# Substitutions in a minibinder against Perkinsus alpha-galactosidase

Target, alpha-galactosidase from Perkinsus: MSDGSIPRYQAQMALWSIFASPLFMSNDLYNMPPGTKEILQNKEVIAVNQDPLGKMGYPVYTDKKGLKRVWIKELSPQSGITRWATVYQNFDKKIDTLKLQTDKIPGWTSQTKFKVRDLFLHKDVGDMHEASFESQVERLSVKMFILTEIKSGNLSSTSFLS

Starting binder: GKSIKEILEEAAKAKDKEGVEKALEALSKESKKEFMEAAGKILKDPELFLVAIQQLENYYLRKLAN

Predicted starting complex, target first:
Amino acid sequence: MSDGSIPRYQAQMALWSIFASPLFMSNDLYNMPPGTKEILQNKEVIAVNQDPLGKMGYPVYTDKKGLKRVWIKELSPQSGITRWATVYQNFDKKIDTLKLQTDKIPGWTSQTKFKVRDLFLHKDVGDMHEASFESQVERLSVKMFILTEIKSGNLSSTSFLS
Amino acid sequence: GKSIKEILEEAAKAKDKEGVEKALEALSKESKKEFMEAAGKILKDPELFLVAIQQLENYYLRKLAN
């Protein structure tokens, strides 16, 4: 029953979550196509939408046609660790590789180390990244990630207690 | 006559991409709530997805510019 709807629902969920808009889903819960329920009930994406900081996301890259974009959205820190959601949007006709350079993230530099989590696949991508993150994005689709800063030089309070 | 919502519904049924684009833009200037609801319904149609999602992007880009 894959009619190509999965990428459309993913794009809707990702962009609504970036916009911090209420998720108004007028879906018939009894007749949902397979896989659509998981997208619309994706708790990790919903958490981005409902992040207490309440800031809107914005694009940091847009191609000449306005069809490819990289969006970022500031999220509430976790235990003082900064986090950002990002959406890699490819609404063009061909697969492409999109890239976020971390110096586009306020407070981050090309030397900021970070972790990446894919919110649609529910999995971590690699152990540590620096300077940028690239991802292939299929035509007419999106990818959505959380980037979490790794502060190797910002020791925990336990060093003060010892 | 016809409201912007009625014009939009007719254009969507006809798969008239240009008509949907113009009606969604007009609706976005009239009511955020009605625009978001209408765009959300229309973007689920594979023939109208790009028009609807691009109008959502344009709405938010204008809001960010203000």

All structures and binding outcomes described here were computed, and none was measured.

## The face of binder helix 4

The first design carried F49M in the binder's helix 4, where phenylalanine had packed against target R8, A11 and F91. Following this substitution, predicted binding was reduced. The pose shifted, and M49 kept only target R8. A flexible methionine probably filled this space less well than a flat aromatic ring.

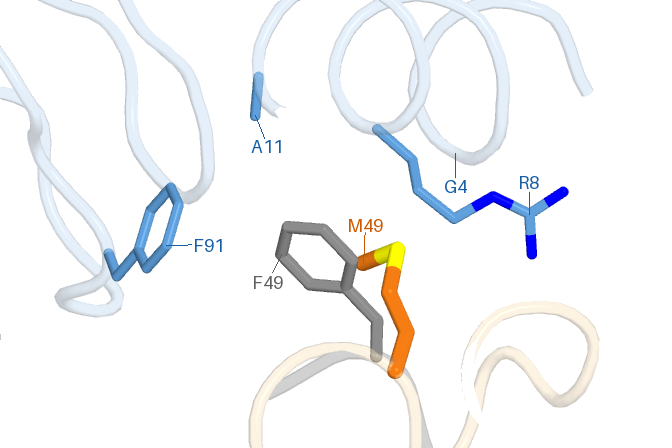
F49M near target R8, A11 and F91, with the old side chain gray, the new one orange and target residues blue. Here and below, any dashes link polar atoms that lie close in one sampled model; only those that persist from model to model count as bonds in the text.

The next design paired L56K with Y60F. Binder L56 had rested on target W16, while Y60 had contacted target F19 and M56 and hydrogen-bonded to S21. The outcome was a large loss of predicted binding. No reliable pose emerged. Either a charge beside the tryptophan or the missing tyrosine hydroxyl could have been responsible.

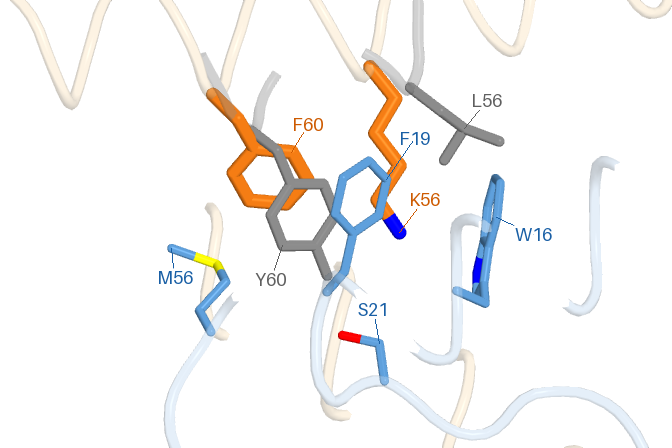
Y60F and L56K with target W16, F19, S21 and M56.

F49L and K63I came next, replacing the ring against target R8, A11 and F91 and a lysine that grazed target M56. The resulting binder was predicted to be looser than the running best. L49 met target R8 and Y9, and I63 made no lasting contact. Like methionine, leucine missed A11 and F91, again suggesting that the ring mattered.

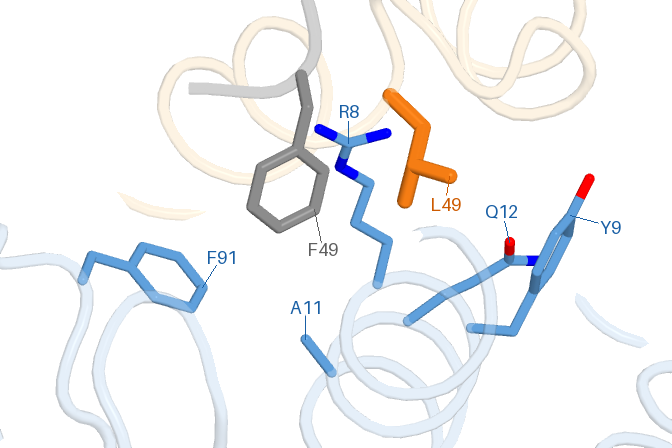
F49L with target R8, Y9, A11 and F91.

I53F and L64I altered two more helix 4 residues: I53 had packed on target L15 and F91, and L64 on target M56 and Y58. In the modelled complex, the pair was affinity-reducing. F53 added target A11, but binder F49 lost it, binder L43 and L56 left target W16, and I64 kept only target Y58. The bulkier ring may have displaced its neighbours, though I64 could share the blame.

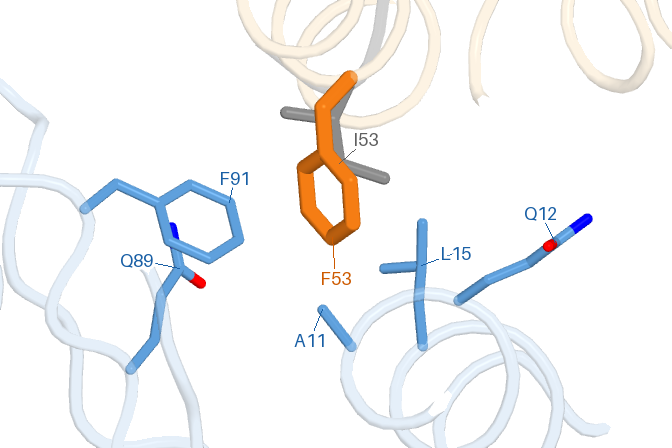
I53F with target A11, L15 and F91.

## Binder position 57 and the target's strands

Another design combined L43R with E57A. The binder's loop residue L43 had lain against target Q12 and W16, and E57 had packed on target W71 and hydrogen-bonded to Q89. Following these substitutions, predicted binding was essentially unaltered, and the starting binder remained the running best. In a shifted pose, R43 hydrogen-bonded to target Q12 and touched F24, while A57 still met W71. Binder Q54 took over the bond to target Q89, perhaps compensating for the glutamate.

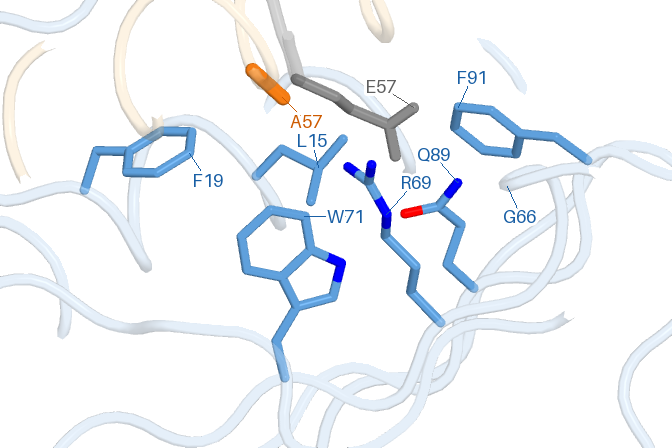
E57A with target R69, W71, Q89 and F91.

E57D alone shortened the side chain that had reached target W71 and Q89. The outcome was a steep fall in predicted binding. The binder could not be placed with confidence. Since alanine had been tolerated alongside L43R, length alone seemed an insufficient explanation. Aspartate favors helices less, and may have held its charge in the interface short of any partner.

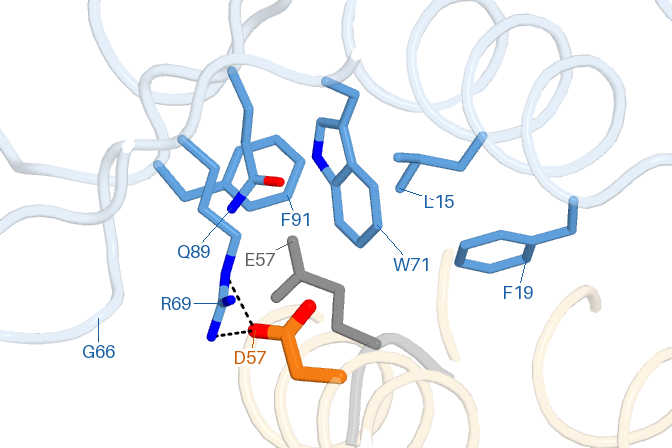
E57D with target L15, R69, W71 and Q89.

P46D, L56P and E57P were evaluated together, at residues that had contacted target R8, W16, and W71 and Q89, respectively. This binder was predicted to be far looser than the running best. Its pose was unresolved. Proline lacks the backbone hydrogen that a helix needs, so adjacent prolines probably disrupted helix 4, obscuring any effect of D46.

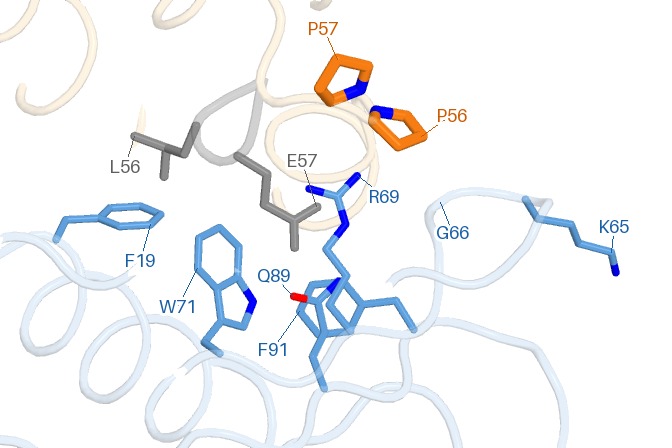
E57P and L56P, laid onto the earlier design's pose, with target F19, W71 and Q89.

## The flanks of the interface

M36Q changed a binder helix 3 residue that had packed on target W16, and L64V accompanied it at the contact with target M56 and Y58. The combination was strongly affinity-reducing in the prediction. No dependable complex was obtained. One substitution added polarity and the other removed bulk, so both plausibly weakened hydrophobic packing.

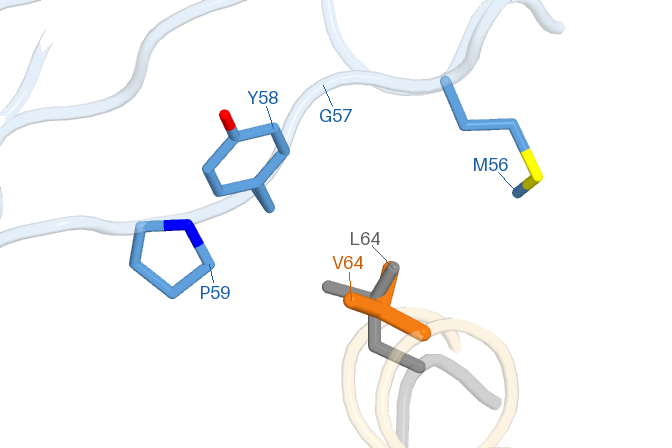
L64V with target M56, Y58 and P59.

The following design carried K41M and L50E. Binder K41 had only brushed target S26, whereas L50 had sat against target F91 and L140. After these substitutions, predicted binding was greatly reduced. The model found no convincing placement. A carboxylate against hydrophobic side chains was the likelier cause, although it was not tested alone.

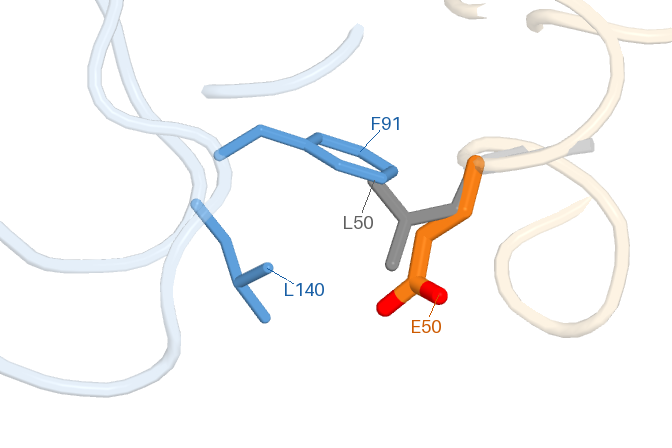
L50E with target F91 and L140.

L43S and Y60L replaced the leucine on target Q12 and W16 and the tyrosine on target F19, M56 and S21. The outcome was a loss of predicted binding. S43 hydrogen-bonded to target Q12, while L60 retained only F19. Leucine has neither the reach nor the hydroxyl of tyrosine, which may account for the decline.

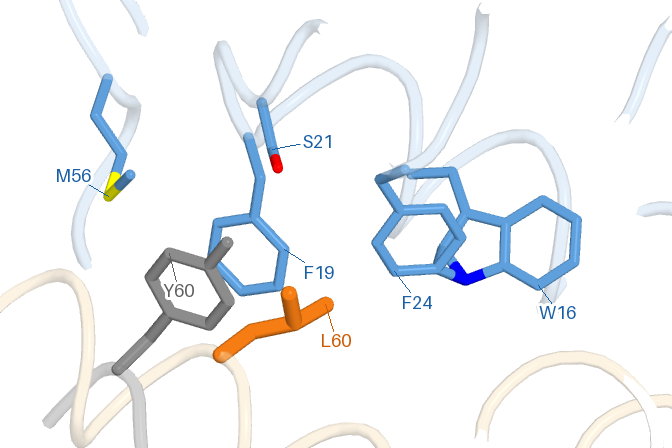
Y60L with target F19, S21 and M56.

## Around target W16 and W71

L43T and L56A were evaluated next. Both leucines had packed on target W16, and L43 also on Q12. The resulting binder was predicted to be tighter and became the running best, carrying both substitutions forward. T43 lightly touched target R8 and Q12, A56 kept W16, and binder A39 now reached that tryptophan too. Smaller side chains may have let the binder settle closer, though neither substitution was isolated.

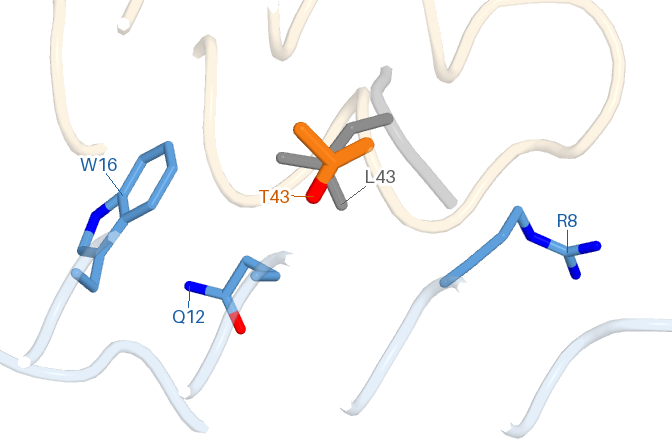
L43T with target R8, Q12 and W16.

L61S was then made alone, where leucine had packed on target P59 and W71. In the modelled complex, it was a sharply affinity-reducing change. No trustworthy pose remained. A small polar serine presumably could not cover the rings of this hydrophobic patch.

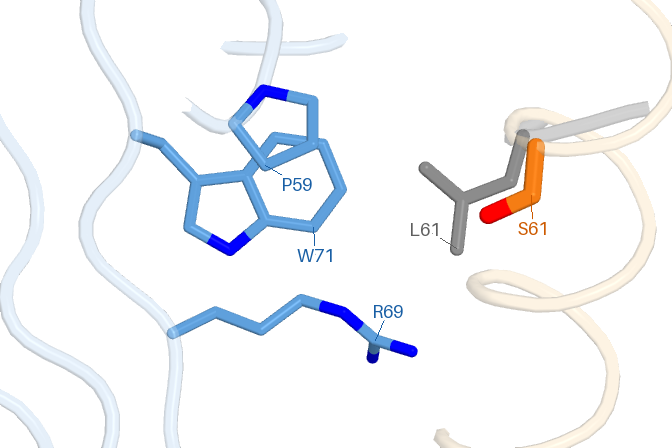
L61S, laid onto the earlier design's pose, with target P59, R69 and W71.

One design brought together M36F, Q54E and A56V. Binder M36 and A56 had contacted target W16, and Q54 had skimmed target L67. Following these substitutions, predicted binding was reduced. F36 moved to target F24, V56 touched W16 and F19, and E54 stayed marginal. Binder A39 lost target W16, and binder K44 lost its backbone hydrogen bond with target R8. The added bulk may have undone the close fit around the tryptophan.

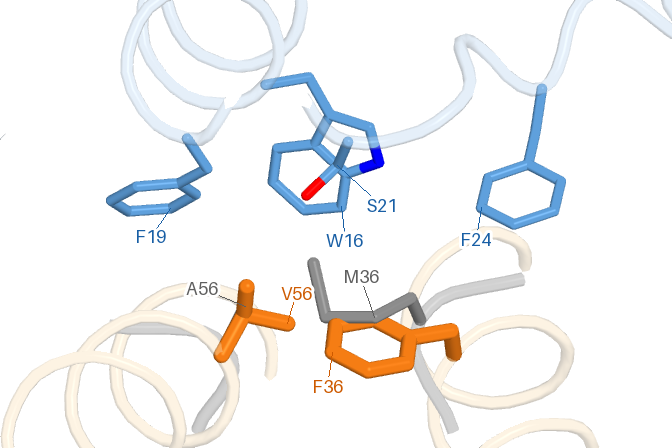
M36F and A56V with target W16, F19 and F24.

I53K replaced an isoleucine that, in the running best, lay against target L15, W16 and F91. The outcome was a large drop in predicted binding. K53 kept only F91, and binder E57 lost target L15. Despite new contacts elsewhere, a charged side chain appeared poorly suited to this hydrophobic centre.

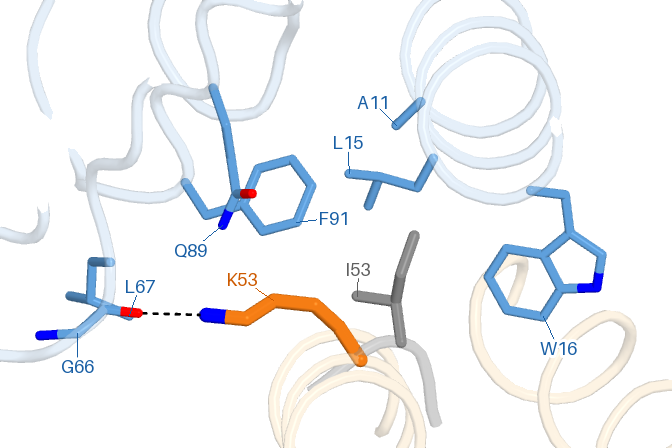
I53K with target L15, W16 and F91.

## The start of binder helix 4 and beyond

P46E, E47D and E57Q were evaluated as a group. Binder P46 had packed on target R8, and E47 had no persistent contact. By now E57 lay against target L15, W71 and F91, with a salt bridge to R69 and a hydrogen bond to Q89. This binder was predicted to be tighter and became the running best, with all three substitutions retained. Q57 kept target L15 and W71 and hydrogen-bonded to R69 and Q89, while E46 only grazed R8 and D47 made no steady contact. Glutamine may have preserved glutamate's reach without the cost of burying a charge, but the credit could not be assigned.

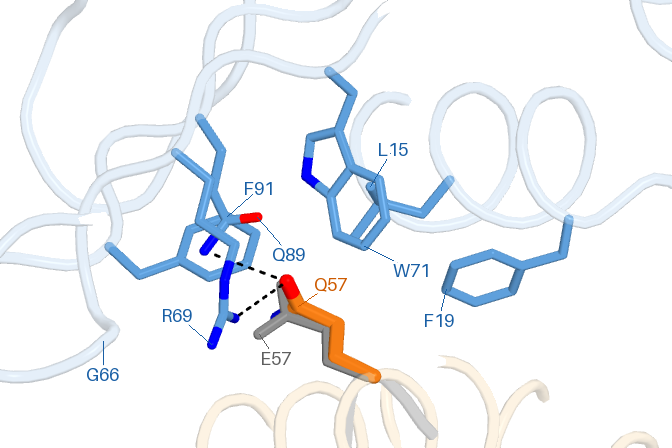
E57Q with target L15, R69, W71 and Q89.

S28A changed a residue in binder helix 2 that had no regular contact with the target. It was an affinity-enhancing change in the prediction and was kept in the running best. A28 also stayed clear of the target, while binder Y60 gained target G57 and binder K44 lost target Y9. These contacts did not explain the gain. Alanine may have stabilized the helix.

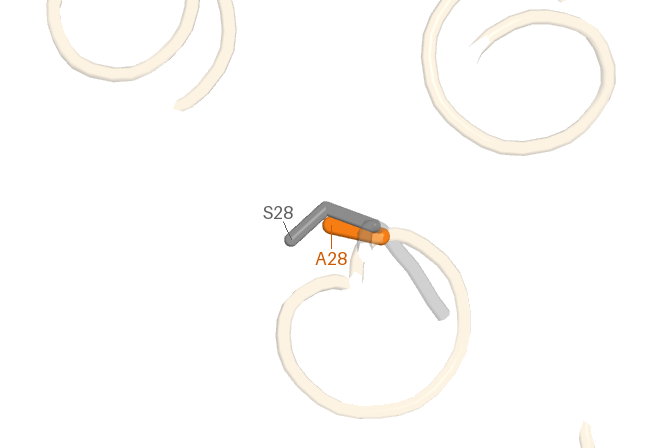
S28A, with no target residue close enough to be drawn.

K41Y was paired with E46R. Binder K41 had lightly touched target Q12, while in the running best E46 had come to pack on target R8 and L140 and form salt bridges with R8 and R139. Following these substitutions, predicted binding was severely reduced. The pose became uncertain. Arginine facing the target's arginines probably turned attraction into repulsion, though Y41 may have contributed.

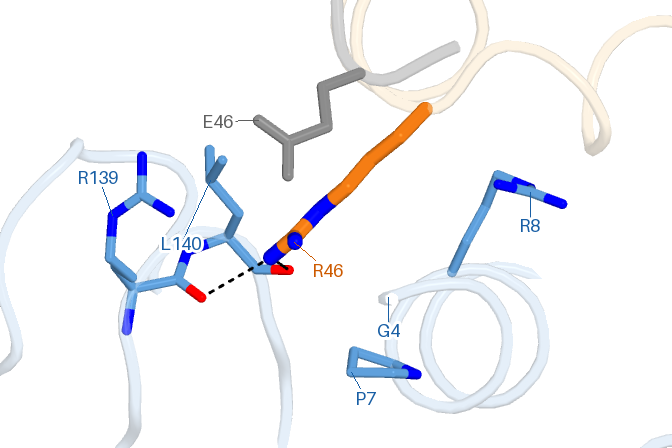
E46R with target R8, R139 and L140.

## What the target wants from a binder

The best design overall carried S28A, L43T, P46E, E47D, L56A and E57Q. It had a confidently modelled interface and was predicted to bind far better than the starting binder.

Its sequence: GKSIKEILEEAAKAKDKEGVEKALEALAKESKKEFMEAAGKITKDEDLFLVAIQQAQNYYLRKLAN

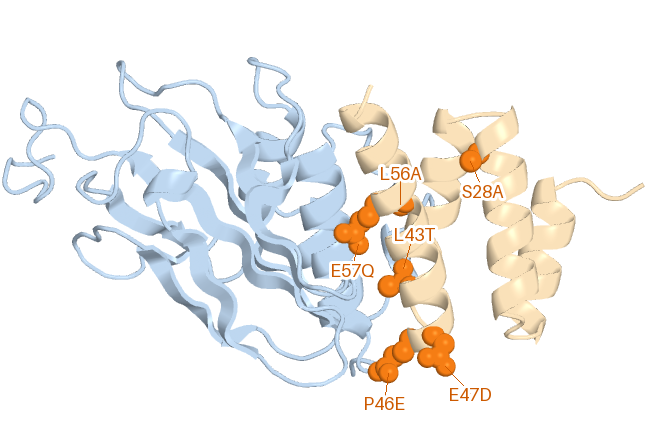
The whole final complex, with the target pale blue, the binder pale orange and side chains that differ from the start as orange spheres.

The predictions favored an unbroken binder helix 4 with a hydrophobic face. That meant an aromatic ring at 49 against target R8 and F91, isoleucine at 53 on target L15, W16 and F91, and leucine at 61 on target P59 and W71. Evidence from combined substitutions also supported leucine at 50 on target F91 and L140, tyrosine at 60 on target F19 and M56, and leucine at 64 on target M56 and Y58.

Around target W16, the favored arrangement was methionine at binder position 36 with small alanines at 39 and 56. Polar groups belonged where they had partners. In the best design, binder T43 hydrogen-bonded to target Q12, and Q57 to target R69 and Q89. Binder E46 paired with target R8 and R139, and binder D47 with target K93. These residues arrived in groups, so their individual worth remained uncertain.

The predictions most clearly disfavored lysine at binder position 53, aspartate at 57 and serine at 61. Less directly, they argued against charge at 50 or 56, positive charge at 46, prolines in the middle of helix 4, and extra bulk beside target W16.